# Substitutions in an antibody Fv against an alphaproteobacterial glyoxalase

The target is a glyoxalase from Alphaproteobacteria.

Target sequence: MPNAKPTVTKFQGARLIPNLVYHDADEAIIWLDRAFGFTVLLRVEGEGGRIDHAQLVRGEMMIMLSSTRDDAYGKNFDTPKVAGISTQGAYIIVEDVAAAYERALAAGAQAIMPLRTQDYGGEGFTVSDPEGHIWSFGDYDPWV

Starting Fv, numbered sequentially along each chain: VH: QVQLQQSGADLVRPGASVKLSCTASGFTYKYFQIHWVKQRPEQGLEWIGRISLYFGTIKYAPKFQDKATLTADTSSNTAYLQLSSLTSEDTAVYYCGRRTILDSWGQGTTLTVSS VL: DIVMTQSQKLMSTSVGDRVSITCKASQIVNIMLAWYQQKPGQSPKPLIYLASTRFTGVPDRFTGSGSGTDFTLTINNVQSDDLADYFCLQNFYYPLTFGAGTKLELK

The predicted pose of the binder on its target:
Amino acid sequence: MPNAKPTVTKFQGARLIPNLVYHDADEAIIWLDRAFGFTVLLRVEGEGGRIDHAQLVRGEMMIMLSSTRDDAYGKNFDTPKVAGISTQGAYIIVEDVAAAYERALAAGAQAIMPLRTQDYGGEGFTVSDPEGHIWSFGDYDPWV
Amino acid sequence: QVQLQQSGADLVRPGASVKLSCTASGFTYKYFQIHWVKQRPEQGLEWIGRISLYFGTIKYAPKFQDKATLTADTSSNTAYLQLSSLTSEDTAVYYCGRRTILDSWGQGTTLTVSS
Amino acid sequence: DIVMTQSQKLMSTSVGDRVSITCKASQIVNIMLAWYQQKPGQSPKPLIYLASTRFTGVPDRFTGSGSGTDFTLTINNVQSDDLADYFCLQNFYYPLTFGAGTKLELK
């Protein structure tokens, strides 16, 4: 089979991107890499040491985050630790769930649902990060 | 511009305790950490620990867990490093630094432990 | 603890030269690596964070590079004001750890 030259396409990544706020965004950027492997792609420093915007990537996935803001827009967001509860979480599909769990705990994540087999197959766990955001990991792929 | 003002040099006897201070000013965003670093001549820099000024959460380096106590007073934006059971090994310059990236450093406090 | 090794303790240079100071981590720290300059009797001055990002006000003749375990601070067109100690810091894992430093002096 003769193959055409592969076409180099522009970046293609997830079109849904979580956008979180943290009080200590510096620590969050480092922690999310240490715990979950999200590596900083872009970091925009604001006044007085706040982070105006950051983009963290892992493969095709991206997380956006920023320091909290006191303006009218920013007052719609706070951390679960301050608010007392979270109204959402993220589900991240990984190949080695046990390794992801060990890594998260070693970084200080708090287990909400420890690593276990799921009724629908595969393994999964749910943790909170240091500011209370909720993260679930599993090898269940709802697309297949 | 953020400034970190540290307490002045101190001369103390072995076995005593000392409390060093670091006061932050000039910041507009209050959610940051204060880190403490020990520097001895010819021995380099050692990270002692850090405290989140707003939340009060603390991390210590293992070698300093039984030597150092970190506290903070948010009303005065001041972090404190208490060193206990002082020995000659505690003679050093102690720095405070702001944020995990240490973008601001205090002027340093020289501590001398001498009989 | 992650050991940060700066293999050269002392480097001699001349004004106008390019020098490279290396720092090696005993474990992968991704890009969570910073560089500081310190002159005798002074507190450290921030130069580089996230391996390659200059702090505000740092001249662009200072550049940082590397990722993982191997990092380099390069000073182009060395000035007499650049004669100082230089050390790296990893802030990926607790405890934070510093390199032992590299002193840059005139030939």
């Amino acid at each position: 089979m003769p193959n055409a030259k592969p076409t180099v396409t522009k970046f293609q990544g997830a079109r849904l991107i979580p956008n979180l706020v943290y009080h200590d965004a510096d620590e969050a950027i480092i922690w999310l890499d240490r715990a979950f492997g999200f590596t900083v792609l872009l970091r925009v420093e604001g006044e007085g040491g706040r982070i105006d915007h950051a983009q963290l990537v892992r493969g095709e996935m991206m997380i956006m985050l920023s320091s909290t803001r006191d303006d009218a827009y920013g007052k719609n967001f706070d951390t679960p630790k301050v608010a007392g509860i979270s109204t959402q979480g993220a589900y991240i599909i990984v190949e080695d769930v046990a390794a992801a769990y060990e890594r998260a705990l070693a970084a200080g994540a708090q287990a909400i649902m420890p690593l276990r087999t799921q009724d629908y197959g595969g393994e999964g766990f749910t943790v909170s990060d240091p500011e209370g955001h909720i993260w679930s990991f599993g090898d269940y792929d709802p697309w297949v | 511009q953020v400034q970190l003002q540290q307490s002045g040099a101190d001369l103390v006897r072995p076995g005593a305790s000392v409390k060093l201070s670091c006061t932050a000013s000039g910041f507009t965003y209050k959610y940051f950490q204060i880190h403490w670093v020990k520097q001895r001549p010819e021995q380099g820099l050692e990270w002692i620990g850090r405290i989140s000024l707003y939340f009060g959460t603390i991390k210590y380096a293992p070698k300093f867990q039984d030597k150092a106590t970190l506290t903070a007073d948010t009303s005065s934006n001041t972090a404190y490093l208490q060193l206990s059971s002082l020995t000659s090994e505690d003679t050093a310059v102690y720095y405070c630094g702001r944020r995990t990236i240490l973008d601001s450093w205090g002027q340093g406090t020289t501590l001398t432990v001498s009989s | 603890d992650i050991v940060m090794t700066q293999s050269q303790k002392l480097m001699s240079t001349s004004v106008g030269d390019r020098v490279s100071i290396t720092c090696k981590a005993s474990q992968i720290v991704n890009i969570m690596l910073a560089w500081y300059q310190q002159k005798p009797g002074q507190s450290p001055k921030p130069l580089i964070y996230l391996a390659s990002t200059r702090f505000t006000g740092v001249p662009d003749r200072f550049t940082g590079s590397g990722s993982g375990t191997d990092f380099t601070l390069t000073i182009n067109n060395v000035q007499s004001d650049d004669l100082a100690d230089y050390f790296c810091l990893q802030n990926f894992y607790y405890p934070l750890t510093f390199g032992a430093g590299t002193k840059l002096e005139l030939k």

Every structure and every effect on binding described here comes from computational prediction, and none has been measured.

## Light N30S

Light N30S, in CDR-L1, is predicted to strengthen binding. The asparagine hydrogen-bonds to D33 on a target helix, and the serine keeps that bond with a shorter side chain. Elsewhere, heavy T100 loses its packing against target I30. These contacts do not explain the gain, though a compact hydroxyl may simply fit more easily beside the carboxylate. This mutant becomes the working design.

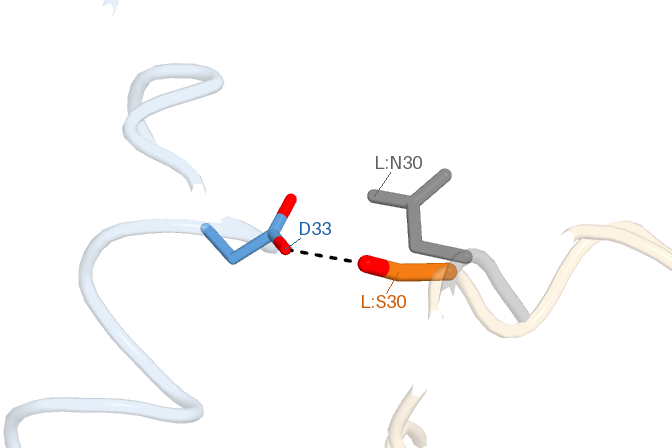
Light N30S beside target D33, with the old side chain in gray, the new one in orange and target residues in blue. The close-ups each come from a single predicted structure, whose polar contacts are dashed; the discussion ignores those that don't recur across predictions.

## Heavy R99N

With heavy R99N, in CDR-H3, the mutant ranks far lower than the working design. The arginine forms salt bridges with target D26 and E45, lies against target G49 and hydrogen-bonds to its backbone, all despite the like charge of target R43 close by. With asparagine, the model cannot place the antibody reliably. A short, neutral amide probably lacks both the reach and the charge to tie these acidic residues together. R99 stays.

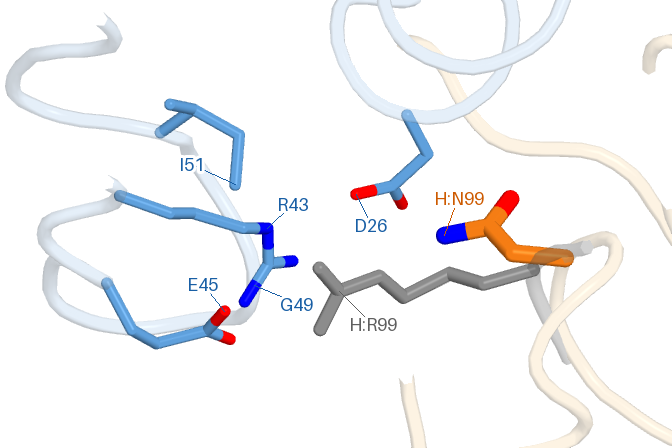
Heavy R99N laid onto the earlier design's pose, with target D26, R43, E45, G49 and I51.

## Heavy T57D

The modelled interface improves with heavy T57D, in CDR-H2. The threonine has no consistent partner on the target, whereas the aspartate forms a salt bridge with target K81. Heavy T100 also regains its packing against target I30. The likely source of the gain is the new charge pair, which puts an idle position to use. D57 joins light S30 in the working design.

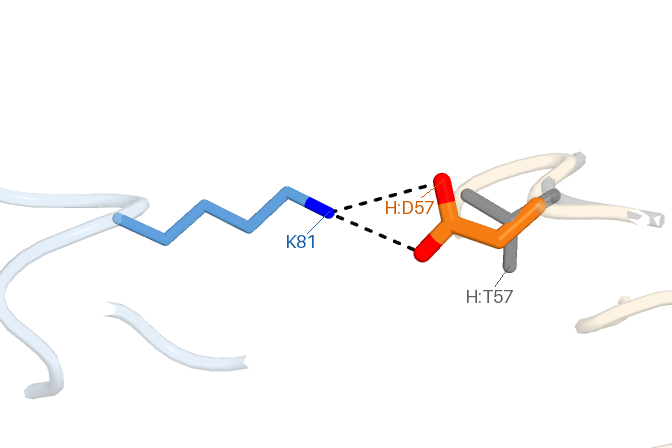
Heavy T57D and target K81.

## Light Y93W

Light Y93W, in CDR-L3, leaves predicted binding essentially unchanged. Tyrosine and tryptophan both pack against R34 on a target helix. An aromatic face is a good partner for arginine, and the smaller ring apparently supplies all the surface that is useful here. The working design keeps Y93.

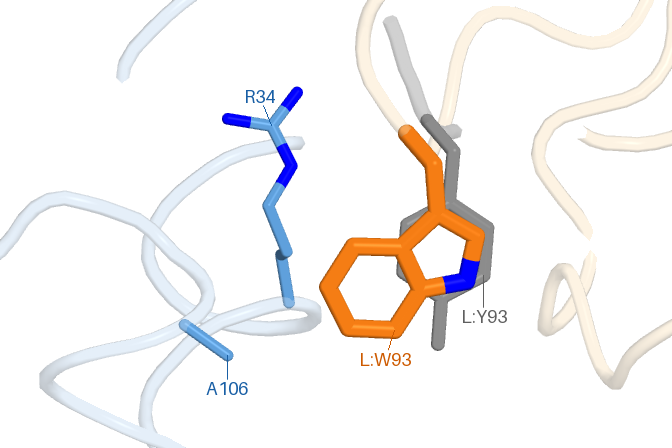
Light Y93W with target R34 and A106.

## Heavy Y29T

Heavy Y29T, in CDR-H1, comes out behind in the prediction. The tyrosine packs against target H23, R50 and S67 and hydrogen-bonds to the backbones of target H23 and T68, as well as to the T68 side chain. Threonine retains only the packing on target R50.

Neighbouring heavy T28 picks up contacts with target E47 and G48, while light I31 loses touch with target V40. The new contacts evidently fall short of replacing a long aromatic side chain with a hydroxyl at its tip, and the substitution is dropped.

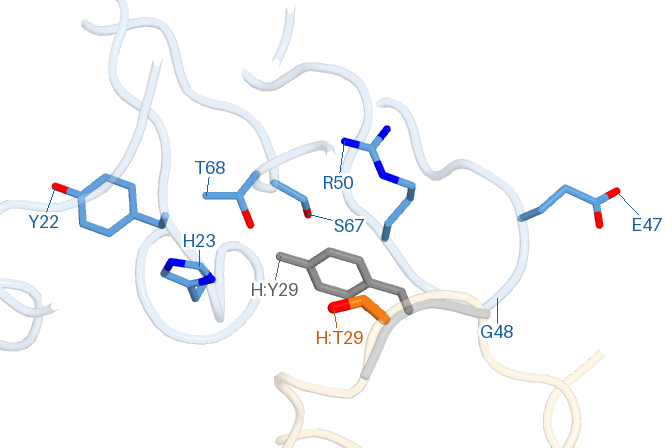
Heavy Y29T among target Y22, H23, E47, G48, R50, S67 and T68.

## Heavy D57L

Predicted binding is weaker with heavy D57L. The aspartate's salt bridge with target K81 gives way to a glancing contact from leucine, and nearby heavy F55 no longer packs against target V82. Leucine has nothing to offer the lysine's charged tip, which supports the view that charge is what makes this CDR-H2 position useful. D57 is retained.

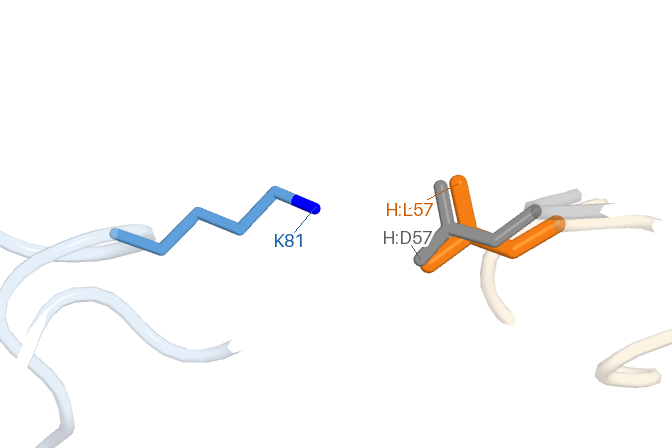
Heavy D57L next to target K81.

## Light S30I

Light S30I ranks far below the working design. The serine's hydrogen bond to target D33 is gone, and the isoleucine only grazes that residue. Light M32, in the same CDR-L1 loop, also loses its packing on target I29. A branched hydrocarbon cannot donate a hydrogen bond to the carboxylate, and its bulk may disturb how the loop sits against the helix. The serine stays.

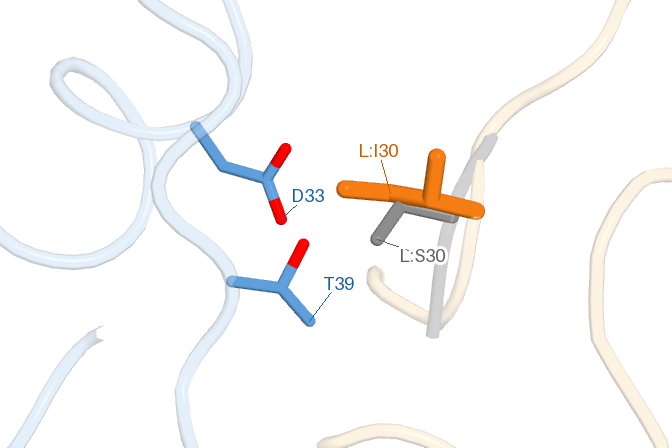
Light S30I with target D33 and T39.

## Heavy D57I

The modelled interface deteriorates with heavy D57I. Isoleucine, like leucine, makes only marginal contact with target K81 where aspartate forms a salt bridge. This time no other contact is lost, which points more directly to the missing charge pair as the cause. The working design keeps D57.

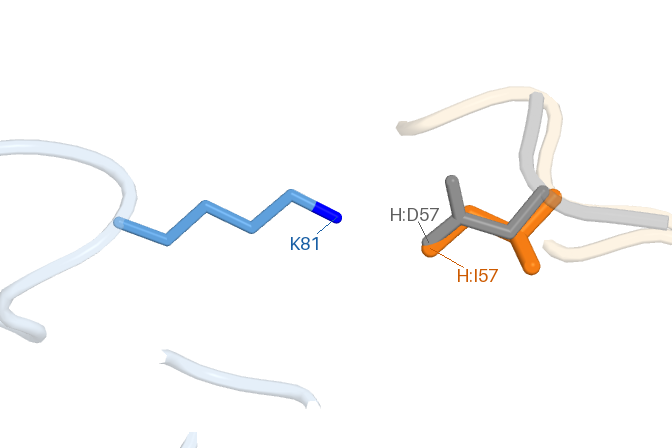
Heavy D57I next to target K81.

## Light L50K

Light L50K, in CDR-L2, is predicted to weaken binding greatly. Leucine packs against V40 on a target strand, and so does lysine, so the contacts alone do not account for the drop. One plausible reading is that a positive charge is costly against a hydrophobic patch, especially with target R43 nearby. The substitution is not kept.

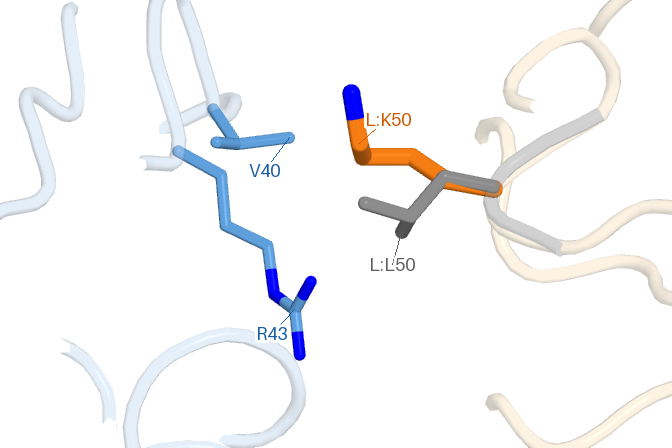
Light L50K with target V40 and R43.

## Heavy Y31M

With heavy Y31M, in CDR-H1, the mutant ranks lower. Both side chains pack against H23 in a target loop, and the only other change is new packing between light I31 and target T39. No lost contact explains the result, but a flat, rigid ring may suit the histidine better than a flexible methionine does. Y31 remains.

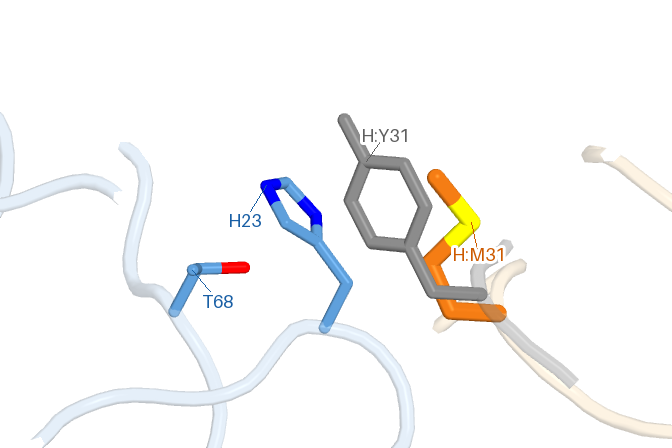
Heavy Y31M with target H23 and T68.

## Light S30Y

Light S30Y comes out far behind in the prediction. Serine hydrogen-bonds to target D33, but with tyrosine the model finds no dependable arrangement of the complex, so no new contacts can be assigned. Tyrosine has a hydroxyl too, yet carries it at the far end of a large ring. Together with the asparagine and isoleucine results, this suggests that the site needs a side chain that is both small and polar. S30 is kept.

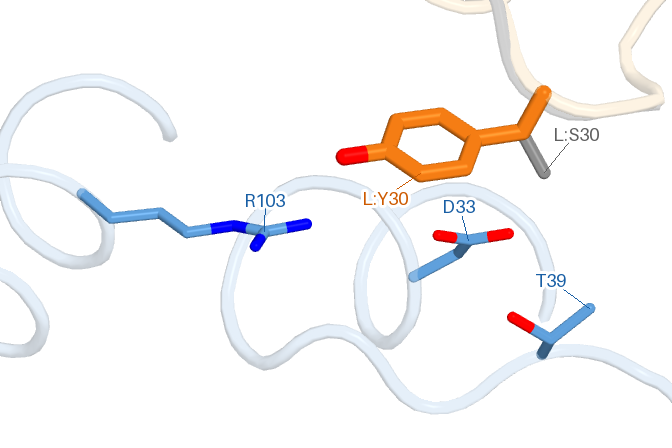
Light S30Y laid onto the earlier design's pose, with target D33, T39 and R103.

## Light Y94F

Removing a hydroxyl from CDR-L3 with light Y94F weakens predicted binding. The tyrosine hydrogen-bonds to E27 on a target helix, while phenylalanine merely brushes target E27 and R34. Because the ring is otherwise the same, this is a fairly clean indication that the hydrogen bond matters. The working design retains Y94.

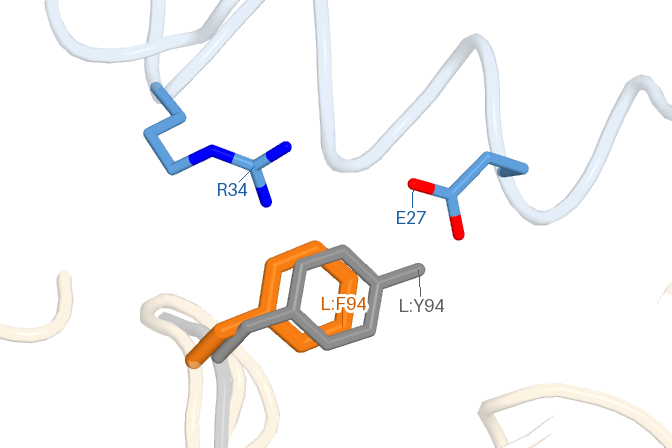
Light Y94F with target E27 and R34.

## Light Y49K

Light Y49K, a framework substitution just before CDR-L2, ranks about level with the working design. The tyrosine packs against target R43 and hydrogen-bonds to it. Lysine instead forms a salt bridge with target E45, at the price of sitting near the positive charge of R43, and light L50 gains packing on that arginine. The gains and losses appear to cancel, so Y49 stays.

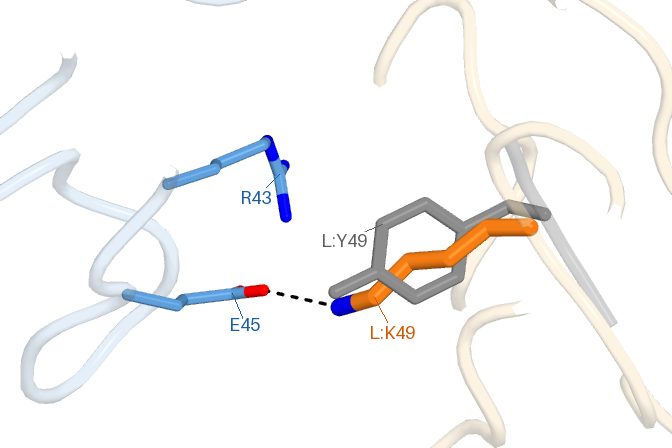
Light Y49K with target R43 and E45.

## Heavy Y29S

Predicted binding is much weaker with heavy Y29S. In place of the tyrosine's network with target H23, R50, S67 and T68, the model yields no trustworthy binding pose. Serine, like threonine, keeps a hydroxyl but presumably holds it too close to the CDR-H1 backbone to reach the same partners, and it has no ring to pack. The substitution is discarded.

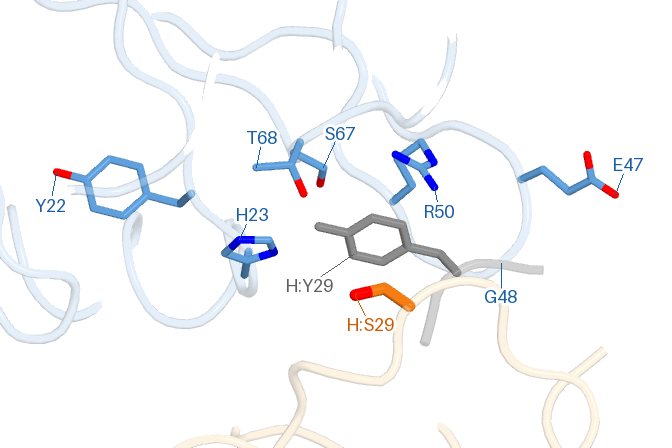
Heavy Y29S among target Y22, H23, E47, G48, R50, S67 and T68.

## Light L50W

Light L50W comes out ahead in the prediction. Where leucine packs on target V40, tryptophan packs against target I29 and R43. Its broad, uncharged ring can cover both a hydrophobic side chain and an arginine, which may be why it suits a place that lysine does not.

The surroundings shift as well. Light Y49 gains a hydrogen bond to target E45 and light T53 gains one to target R43, while light I31 leaves target V40. Close like-charge pairings also disappear, between heavy R99 and target R43 and between heavy D103 and target E45. The benefit may owe as much to this rearrangement as to the ring's own contacts. W50 enters the working design.

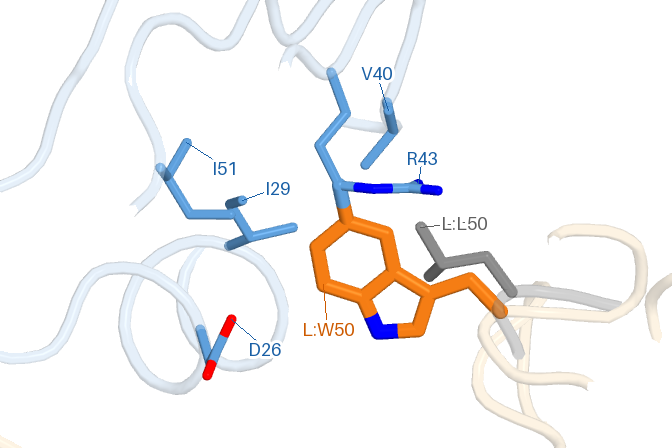
Light L50W with target D26, I29, V40, R43 and I51.

## Heavy Y29T alongside light W50

Made on the working design that now carries light W50, heavy Y29T ranks far lower. The tyrosine's contacts with target H23, R50, S67 and T68 vanish, and the threonine finds no stable partner.

Heavy Y31 gains a hydrogen bond to target D70, and heavy F32 packs on target G49 and R50. However, the salt bridge from heavy D57 to target K81 is lost, as are the hydrogen bonds from light Y49 to target E45 and from light T53 to target R43. Such widespread changes suggest that Y29 helps set the position of the whole Fv. The tyrosine stays.

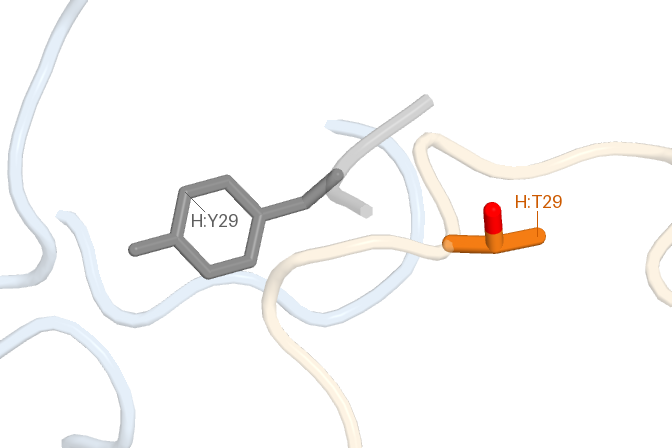
Heavy Y29T, with the old binder laid onto the new pose and no target residue close enough to be drawn.

## The final design

The best design carries light N30S, heavy T57D and light L50W. It ranks far higher than the starting Fv, and its interface is predicted with confidence.

Final Fv: VH: QVQLQQSGADLVRPGASVKLSCTASGFTYKYFQIHWVKQRPEQGLEWIGRISLYFGDIKYAPKFQDKATLTADTSSNTAYLQLSSLTSEDTAVYYCGRRTILDSWGQGTTLTVSS VL: DIVMTQSQKLMSTSVGDRVSITCKASQIVSIMLAWYQQKPGQSPKPLIYWASTRFTGVPDRFTGSGSGTDFTLTINNVQSDDLADYFCLQNFYYPLTFGAGTKLELK

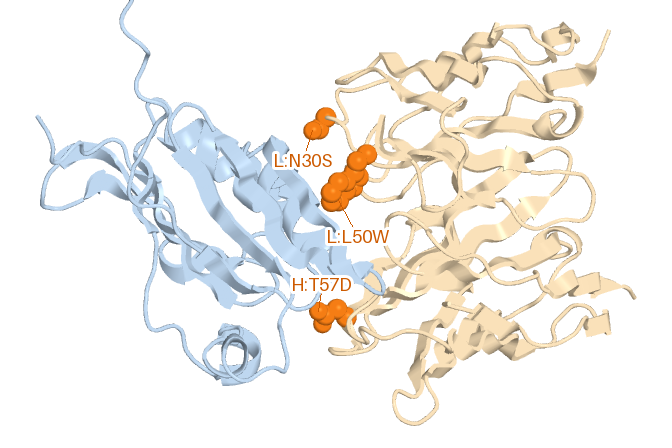
The whole final complex, with the target in pale blue, the binder in pale orange and the side chains that differ from the start as orange spheres.

## What this target wants from a binder

The predictions favor keeping two heavy-chain anchors. Heavy Y29 supplies a long aromatic side chain that packs and hydrogen-bonds around target H23, R50, S67 and T68. Heavy R99 supplies a long, positive one that spans target D26 and E45. Every shorter replacement tried at these positions weakens predicted binding.

Around the anchors, the model favors polar groups matched to the target's charges: an acid at heavy 57 for target K81, a small hydrogen-bond donor at light 30 for target D33, and a tyrosine hydroxyl at light 94 for target E27. In the final model, heavy Q33 and heavy R50 also engage target E27, though neither is tested by substitution.

Aromatic rings are favored at light 50, where tryptophan covers target I29 and R43, and at heavy 31 against target H23. Light 93 accepts either tyrosine or tryptophan against target R34. Light 49 tolerates lysine, although that is tested only with leucine at light 50.

The predictions argue against short side chains at the anchors, hydrophobic or bulky residues at light 30, aliphatic residues at heavy 57, lysine at light 50, methionine at heavy 31 and loss of the hydroxyl at light 94.